# Reading the interface between a minibinder and a PemK/MazF toxin

Our target is a PemK/MazF family toxin from a type II toxin-antitoxin system of Bacteroidota. The site we care about combines an exposed strand edge, a largely hydrophobic surface beside the C-terminal helix, and neighbouring loops.

Here is the target: MDKGSIVLTKFPFTDLSASKRRPAVIVSKVDPSNPDVIVAFISSGVSTQVSAADFVLPDNHPDFGLTGLKKSSVFKMDKLATLDKSIFSGELGNVTPAIFEQLKDKLRSALDL

And here is our starting minibinder, 66 residues long: EPPFPPPSEEQFKKARELRGKKPETPEEVLNKIKEVFGGKGSFYSAESLLKILTKEERKLFFKFFQ

Predicted starting complex, target first:
């Protein structure tokens, strides 16, 4: 589990469905000495409200199968969390380094850098 | 989808209290974020970070992603 890993996480701030888990991509380096990781959330399906910080990964992308996602998805690089890595309930897959560079570009732009 | 509201008055107050110390490391910026938005399990938007962090602090924060 490292940068670019796609994980499932329970959202501690919503109790609408206690069994519901959400995909997220690890965007920070995973350090054994530091339990905190930073993730960006992923929405399944391409919604009509795609923001400037969104990266769309269609299910026909050549590297889609590496992600473990079930359908076209949107990486929302402006929607972040700091989480303890012990709360991740599953690892779905990963993005390629090339895709990760595109995610970083969206995040850089969202942070006005 | 989790809610990502703009920073509350309390979060802005906490950020103002921390302005007296200039973070010098990415970890210090992350600690500031955790104090403003809560500890473990905190979530925040990039827009909220723009309102809470200076550009230099955002550059330090960005080093986590490189």
């Amino acid at each position: 589990m490292d940068k670019g890993s796609i994980v499932l996480t329970k959202f501690p701030f919503t109790d609408l469905s206690a069994s519901k888990r959400r995909p997220a991509v690890i965007v920070s380096k995973v350090d054994p000495s530091n339990p905190d990781v930073i993730v960006a959330f992923i929405s399944s399906g391409v919604s009509t409200q795609v923001s400037a910080a969104d990266f769309v990964l269609p299910d026909n992308h050549p590297d889609f199968g590496l992600t473990g996602l079930k359908k076209s998805s949107v990486f929302k690089m402006d929607k972040l969390a700091t989480l303890d890595k012990s709360i991740f309930s599953g690892e779905l897959g990963n993005v390629t380094p090339a895709i990760f560079e595109q995610l970083k570009d969206k995040l850089r732009s969202a942070l006005d850098l | 989808e989790p809610p990502f509201p703009p920073p509350s008055e309390e979060q802005f107050k906490k950020a103002r209290e921390l302005r007296g110390k200039k973070p010098e490391t990415p970890e210090e910026v992350l600690n500031k974020i955790k104090e403003v938005f809560g500890g473990k399990g905190s979530f925040y938007s990039a827009e909220s970070l723009l309102k809470i962090l200076t550009k230099e602090e955002r550059k330090l924060f960005f080093k986590f992603f490189q």

Every structure and every effect on binding that we discuss is a computed prediction, with nothing measured.

Let's get our bearings. The binder's S42 and Y44 pair, backbone to backbone, with the target's T82 and L80, and binder A46 continues the pairing with target D78. The binder's fourth helix lays F61, F62, F64 and F65 across a surface that includes target I38, L107 and L111. Its N-terminal loop reaches toward target F11 and F41. Each round starts from the best design so far and is judged against it.

## Round 1: K to E at position 55

After K to E at position 55, the binder is predicted to bind much as before. The lysine, in the fourth helix, rests against target L113, while glutamate only grazes it. Binder R58 also loses its salt bridge to target D112, so neither contact seems decisive. We keep the starting design.

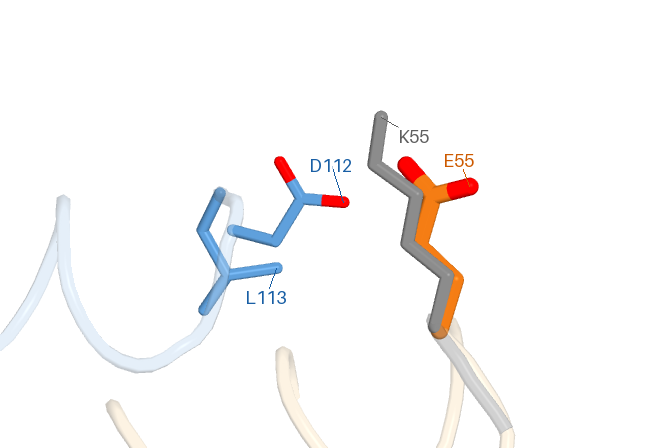
K to E at position 55 near target D112 and L113, with the old side chain in gray, the new one in orange and target residues in blue. Dashes in these pictures mark polar contacts in a single prediction; the text goes by what most predictions agree on, which may be fewer bonds.

## Round 2: F to Q at position 65

The F to Q substitution at position 65 compromises predicted affinity for the target. Near the end of the fourth helix, the phenylalanine nestles among target V27, S28, I38, K104 and L107. Glutamine retains only the packing against V27, although its backbone gains a hydrogen bond to target K3. A polar amide is probably a poor replacement on this greasy patch, and the phenylalanine stays.

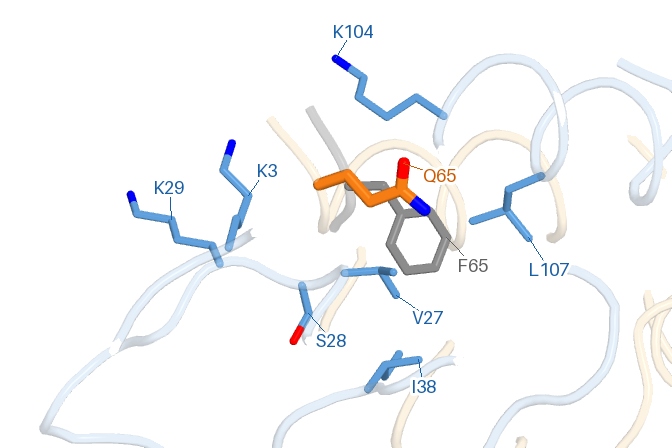
F to Q at position 65, among target residues including V27, I38, K104 and L107.

## Round 3: K to I at position 59

For binding to the target, K to I at position 59 is predicted to be neutral. Either side chain, projecting from the fourth helix, merely brushes target L113. Extra hydrophobicity presumably earns little with so little surface to bury, and we leave this substitution behind.

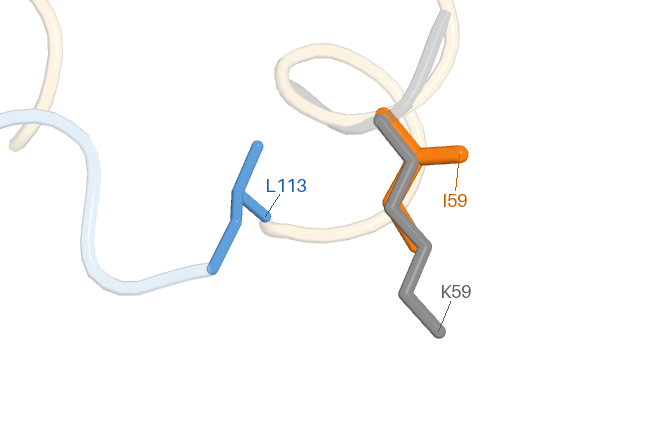
K to I at position 59, beside target L113.

## Round 4: F to V at position 65

If you change F to V at position 65, modelled binding stays put. Valine gives up the ring's contacts with target S28 and I38 but still reaches V27, K104 and L107. It makes the same backbone bond to target K3 as glutamine, which suggests that nonpolar packing is what separates these two variants. The starting design remains the best so far.

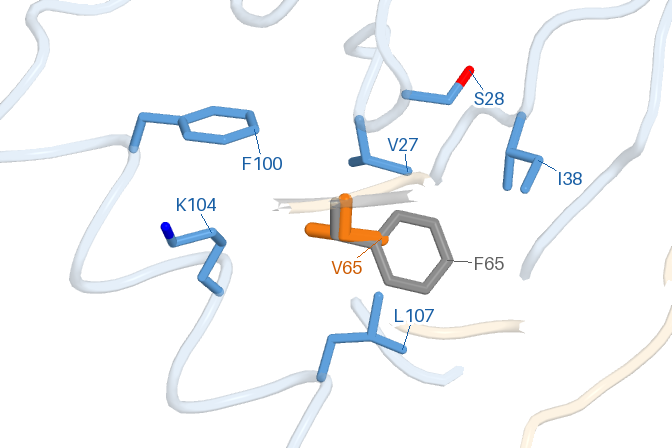
F to V at position 65, with target V27, S28, I38, F100, K104 and L107.

## Round 5: P to L at position 7

In the variant with P to L at position 7, predicted recognition of the target is improved over the best design so far. Neither residue, here in the binder's N-terminal loop, makes a lasting contact with the target, and binder F43 actually loses touch with target F13. Replacing proline may free the loop to settle differently, but the contacts don't explain the gain. We carry L7 forward.

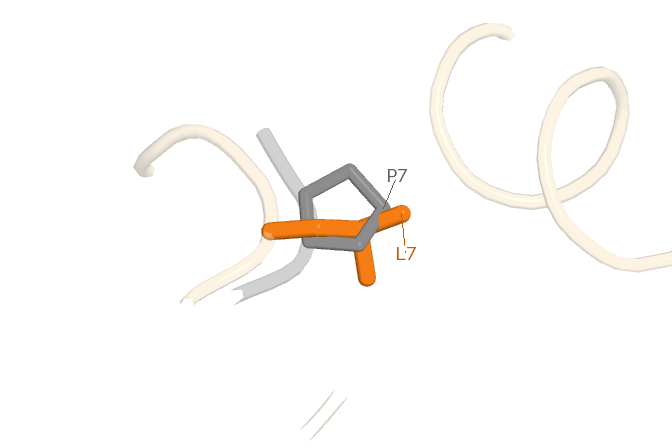
P to L at position 7, with no target residue near enough to draw.

## Round 6: L to R at position 50

Assuming the binder acquires L to R at position 50, the complex is expected to be about as stable as before. The leucine, in the third helix, leans on target L111. Arginine preserves that contact, plausibly through its aliphatic stem, and adds a hydrogen bond to the backbone of target A110. The cost of stripping water from a charged group may cancel the benefit. We keep leucine.

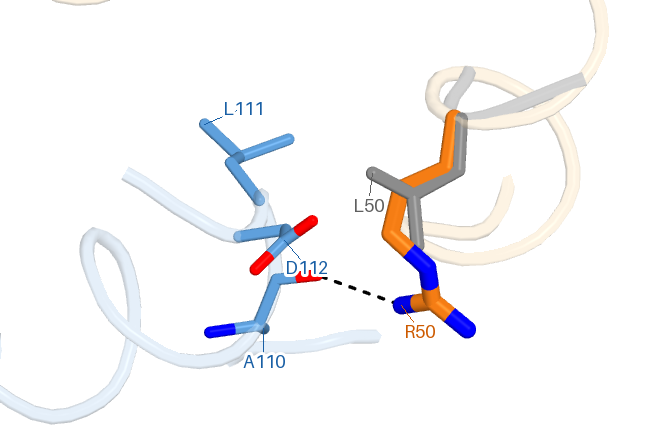
L to R at position 50, next to target A110, L111 and D112.

## Round 7: Y to D at position 44 and A to L at position 46

After Y to D at position 44 and A to L at position 46, the binder is predicted to bind far more loosely. The tyrosine on the binder's strand pairs with target L80, lies against L80 and A81, and hydrogen bonds to T82. Aspartate trades all of that for a contact with target F13.

In the third helix, leucine loses alanine's backbone bond to target D78 and only skims the surface. Even binder S42 lets go of target T82. The strand pairing comes apart, which probably explains the large loss, though we cannot divide the blame between the substitutions. Neither is kept.

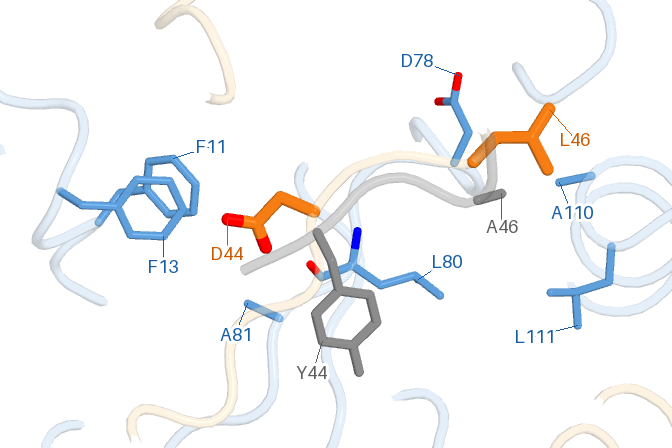
Y to D at position 44 and A to L at position 46, with target residues including F13, D78, L80 and A110.

## Round 8: F to W at position 65

The F to W substitution at position 65 lowers computed affinity. Tryptophan still meets target V27, K104 and L107, adds L111, and forms hydrogen bonds with K3 and the V27 backbone, but it loses S28 and I38. Since valine loses those same contacts without penalty, my reading is that the bulky indole fits less comfortably. Notice that new contacts need not make a better interface. We stay with phenylalanine.

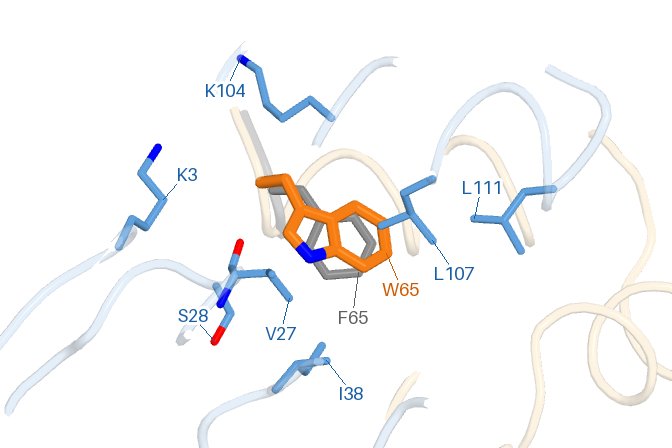
F to W at position 65, among target residues including K3, V27, I38, L107 and L111.

## Round 9: A to Y at position 46

For predicted binding, A to Y at position 46 is severely detrimental. Tyrosine still touches target D78 and A110, as alanine does, but the backbone hydrogen bond to D78 disappears. That bond is also missing in the variant with leucine here, so a large side chain may prevent the backbones from approaching closely. This time a single substitution is responsible, and we retain alanine.

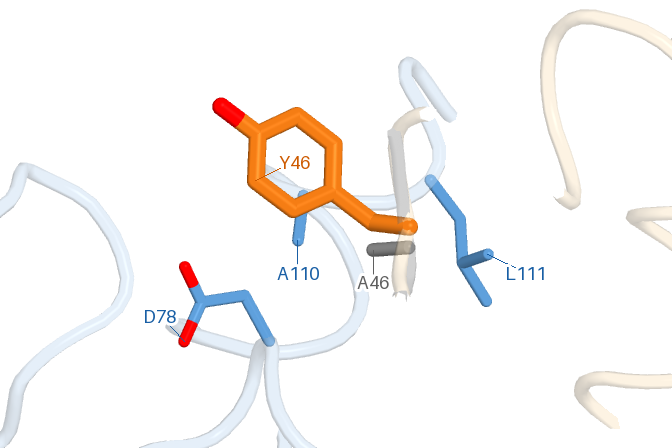
A to Y at position 46, with target D78, A110 and L111.

## Round 10: F to Y at position 61 and F to W at position 64

If you change F to Y at position 61 and F to W at position 64, predicted binding holds about level. Tyrosine sits against target I38 and L111 just as phenylalanine does. Tryptophan keeps the backbone bond to target K29 and the contact with I38, while spreading onto K29 and N34. These fourth-helix positions seem to have room for larger aromatics without rewarding them, so the pair is not adopted.

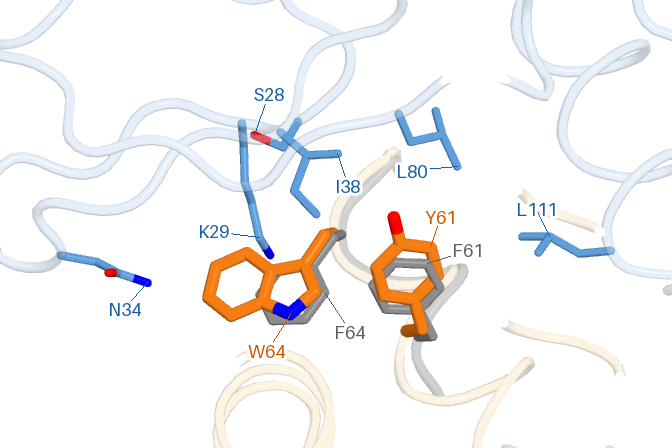
F to Y at position 61 and F to W at position 64, near target residues including K29, N34, I38 and L111.

## Round 11: S to N at position 42

In the variant with S to N at position 42, modelled recognition about equals that of the best design so far. Both residues hydrogen bond to target T82 through the backbone, which is probably why this strand position tolerates the swap. Serine stays.

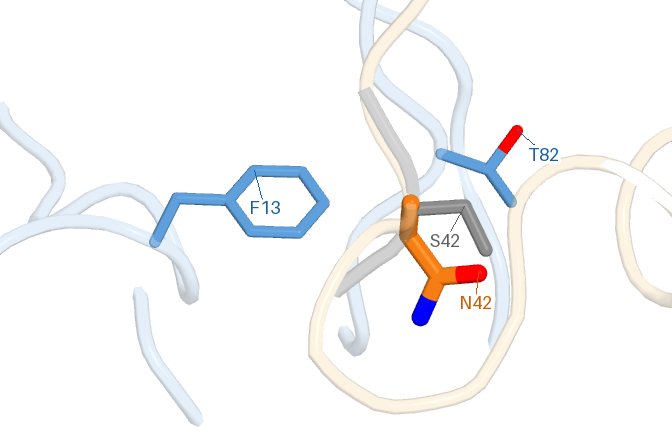
S to N at position 42, with target F13 and T82.

## Round 12: S to N at position 42 and K to E at position 63

Assuming the binder acquires both S to N at position 42 and K to E at position 63, the complex's predicted stability is essentially unchanged. Asparagine again preserves the pairing with target T82. In the fourth helix, the lysine has no consistent partner, and glutamate hardly reaches target K29. Those opposite charges apparently meet too loosely to help, and we take neither substitution.

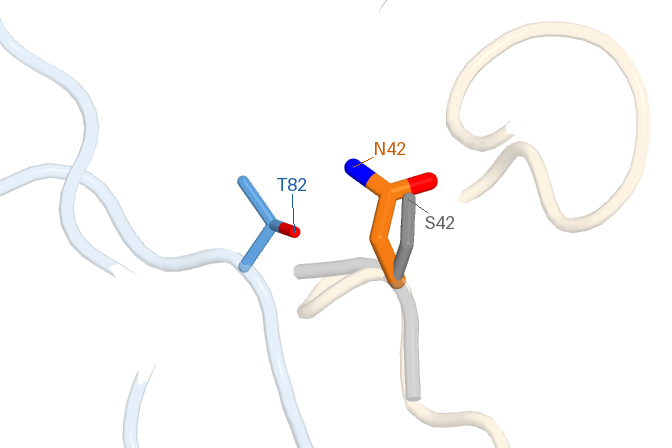
S to N at position 42, beside target T82.

## Round 13: F to D at position 62 and F to E at position 65

After F to D at position 62 and F to E at position 65, the binder is expected to bind more loosely. Aspartate forms salt bridges with target K104 and R108, and glutamate also pairs with K104. But position 62 gives up target L107 and L113, while position 65 gives up target V27, I38 and L107.

The charge pairs seem unable to repay the lost hydrophobic burial, though we cannot say how much each substitution costs. Both phenylalanines remain.

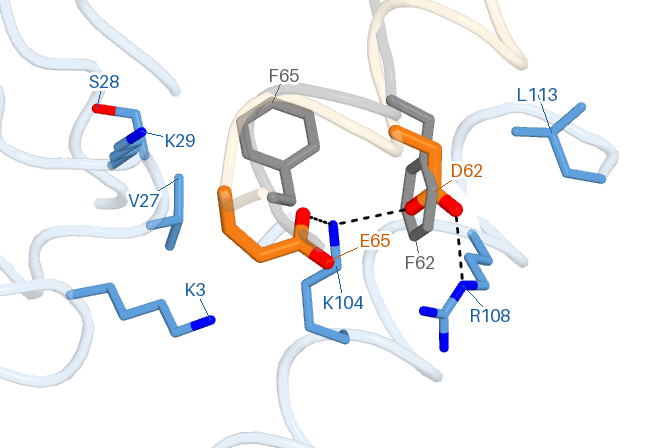
F to D at position 62 and F to E at position 65, with target residues including K3, V27, K104, R108 and L113.

## Round 14: F to M at position 61 and F to L at position 62

Together, F to M at position 61 and F to L at position 62 compromise predicted affinity. The ring at 61 covers target I38 and L111, whereas methionine scarcely meets I38. Leucine at 62 holds on to target R108 and L113 but loses L107. Both replacements are hydrophobic, so the shape and reach of a ring probably matter at one or both positions. We drop the pair.

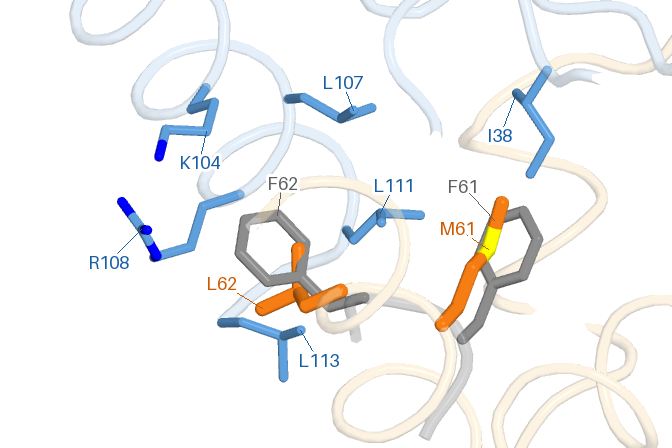
F to M at position 61 and F to L at position 62, facing target I38, K104, L107, R108, L111 and L113.

## Round 15: E to D at position 1 and V to I at position 36

For binding to the target, E to D at position 1 combined with V to I at position 36 is predicted to be beneficial. In the best design so far, the N-terminal glutamate has no settled contact. The shorter aspartate lies against target R22 and forms a salt bridge with it.

Position 36, in the second helix, has no regular target partner before or after, although isoleucine could alter the binder's own packing. Binder F43 also picks up target L83. The salt bridge is an appealing explanation, but neither substitution is tested alone. Both go forward, alongside L7.

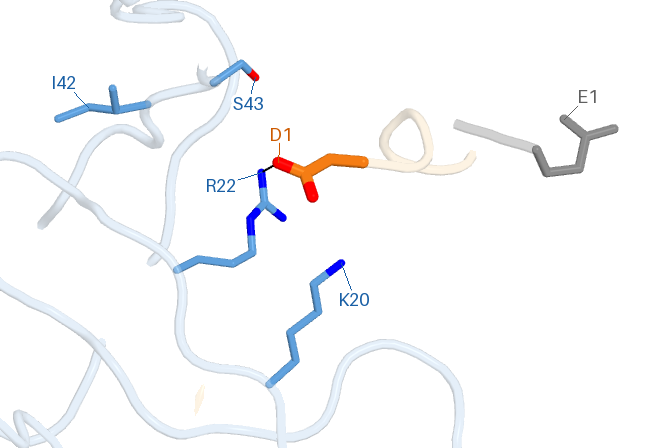
E to D at position 1, with the old binder laid onto the new pose, near target K20, R22, I42 and S43.

## Round 16: P to L at position 3

If you change P to L at position 3, predicted binding goes up. The proline makes no persistent contact, while leucine reaches from the N-terminal loop onto target F11 and R22. An aromatic ring and an arginine's aliphatic stem both suit a nonpolar neighbour, so leucine plausibly helps anchor the loop. Elsewhere, binder R58 gains packing against target L111, and binder F65 loses target S28. We carry L3 forward.

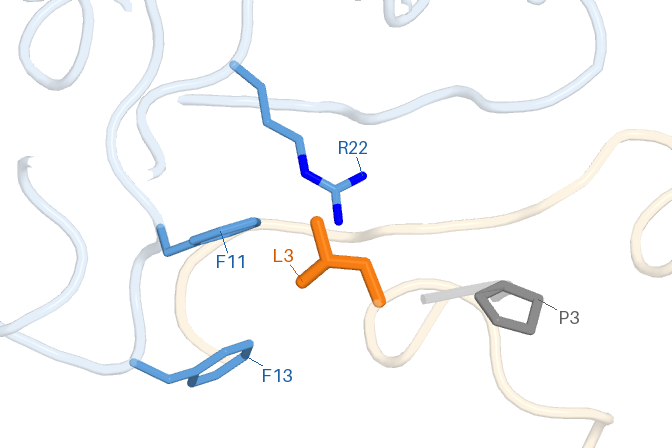
P to L at position 3, with the old binder overlaid on the new pose, beside target F11, F13 and R22.

## Round 17: L to S at position 30

In the variant with L to S at position 30, computed recognition is on a par with the best design so far. Leucine extends from the second helix to target T82, and serine loses that contact, which suggests it contributes little. We keep leucine.

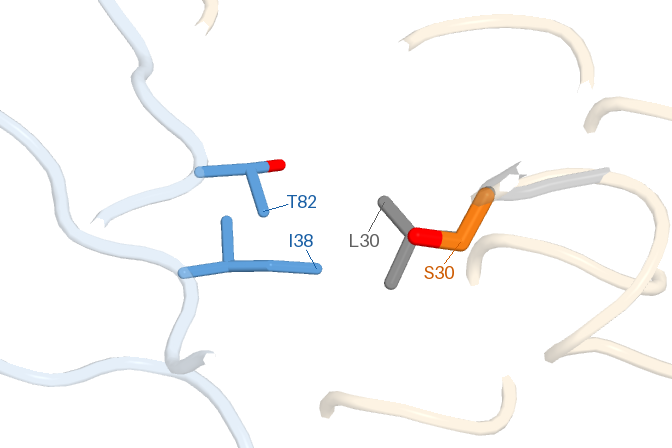
L to S at position 30, with target I38 and T82.

## The design we arrive at

The best design overall comes from round 16. It carries E to D at position 1, P to L at positions 3 and 7, and V to I at position 36. Its predicted binding is far better than that of the starting design, and its interface is modelled with confidence.

Here is its sequence: DPLFPPLSEEQFKKARELRGKKPETPEEVLNKIKEIFGGKGSFYSAESLLKILTKEERKLFFKFFQ

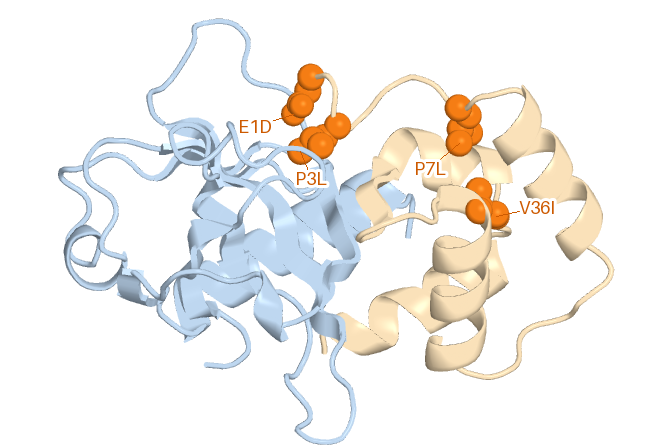
The whole final complex, with the target in pale blue, the binder in pale orange and side chains that differ from the start as orange spheres.

## What this target wants from a binder

First, the predictions favor intact backbone pairing, from binder positions 42, 44 and 46 to target T82, L80 and D78. Serine or asparagine serves at 42, while 46 appears to need something small, like alanine. Tyrosine is the prudent choice at 44, though it is never changed alone.

Second, they favor well-fitted hydrophobic side chains over target V27, I38, L107 and L111. That means aromatic rings at binder positions 61 and 62, and phenylalanine or valine at 65. The changes tried at binder positions 30, 50, 55, 59 and 63 make little difference.

Third, they favor an N-terminal loop that engages target F11 and R22, with leucine at binder position 3 and aspartate at 1, the latter tested only alongside isoleucine at 36. Leucine at 7 helps too, for reasons the contacts leave open.

What the predictions tell us to avoid is bulk at binder position 46, glutamine or tryptophan at 65, replacing both rings at 61 and 62 with aliphatic side chains, and trading the hydrophobic packing of 62 and 65 for salt bridges.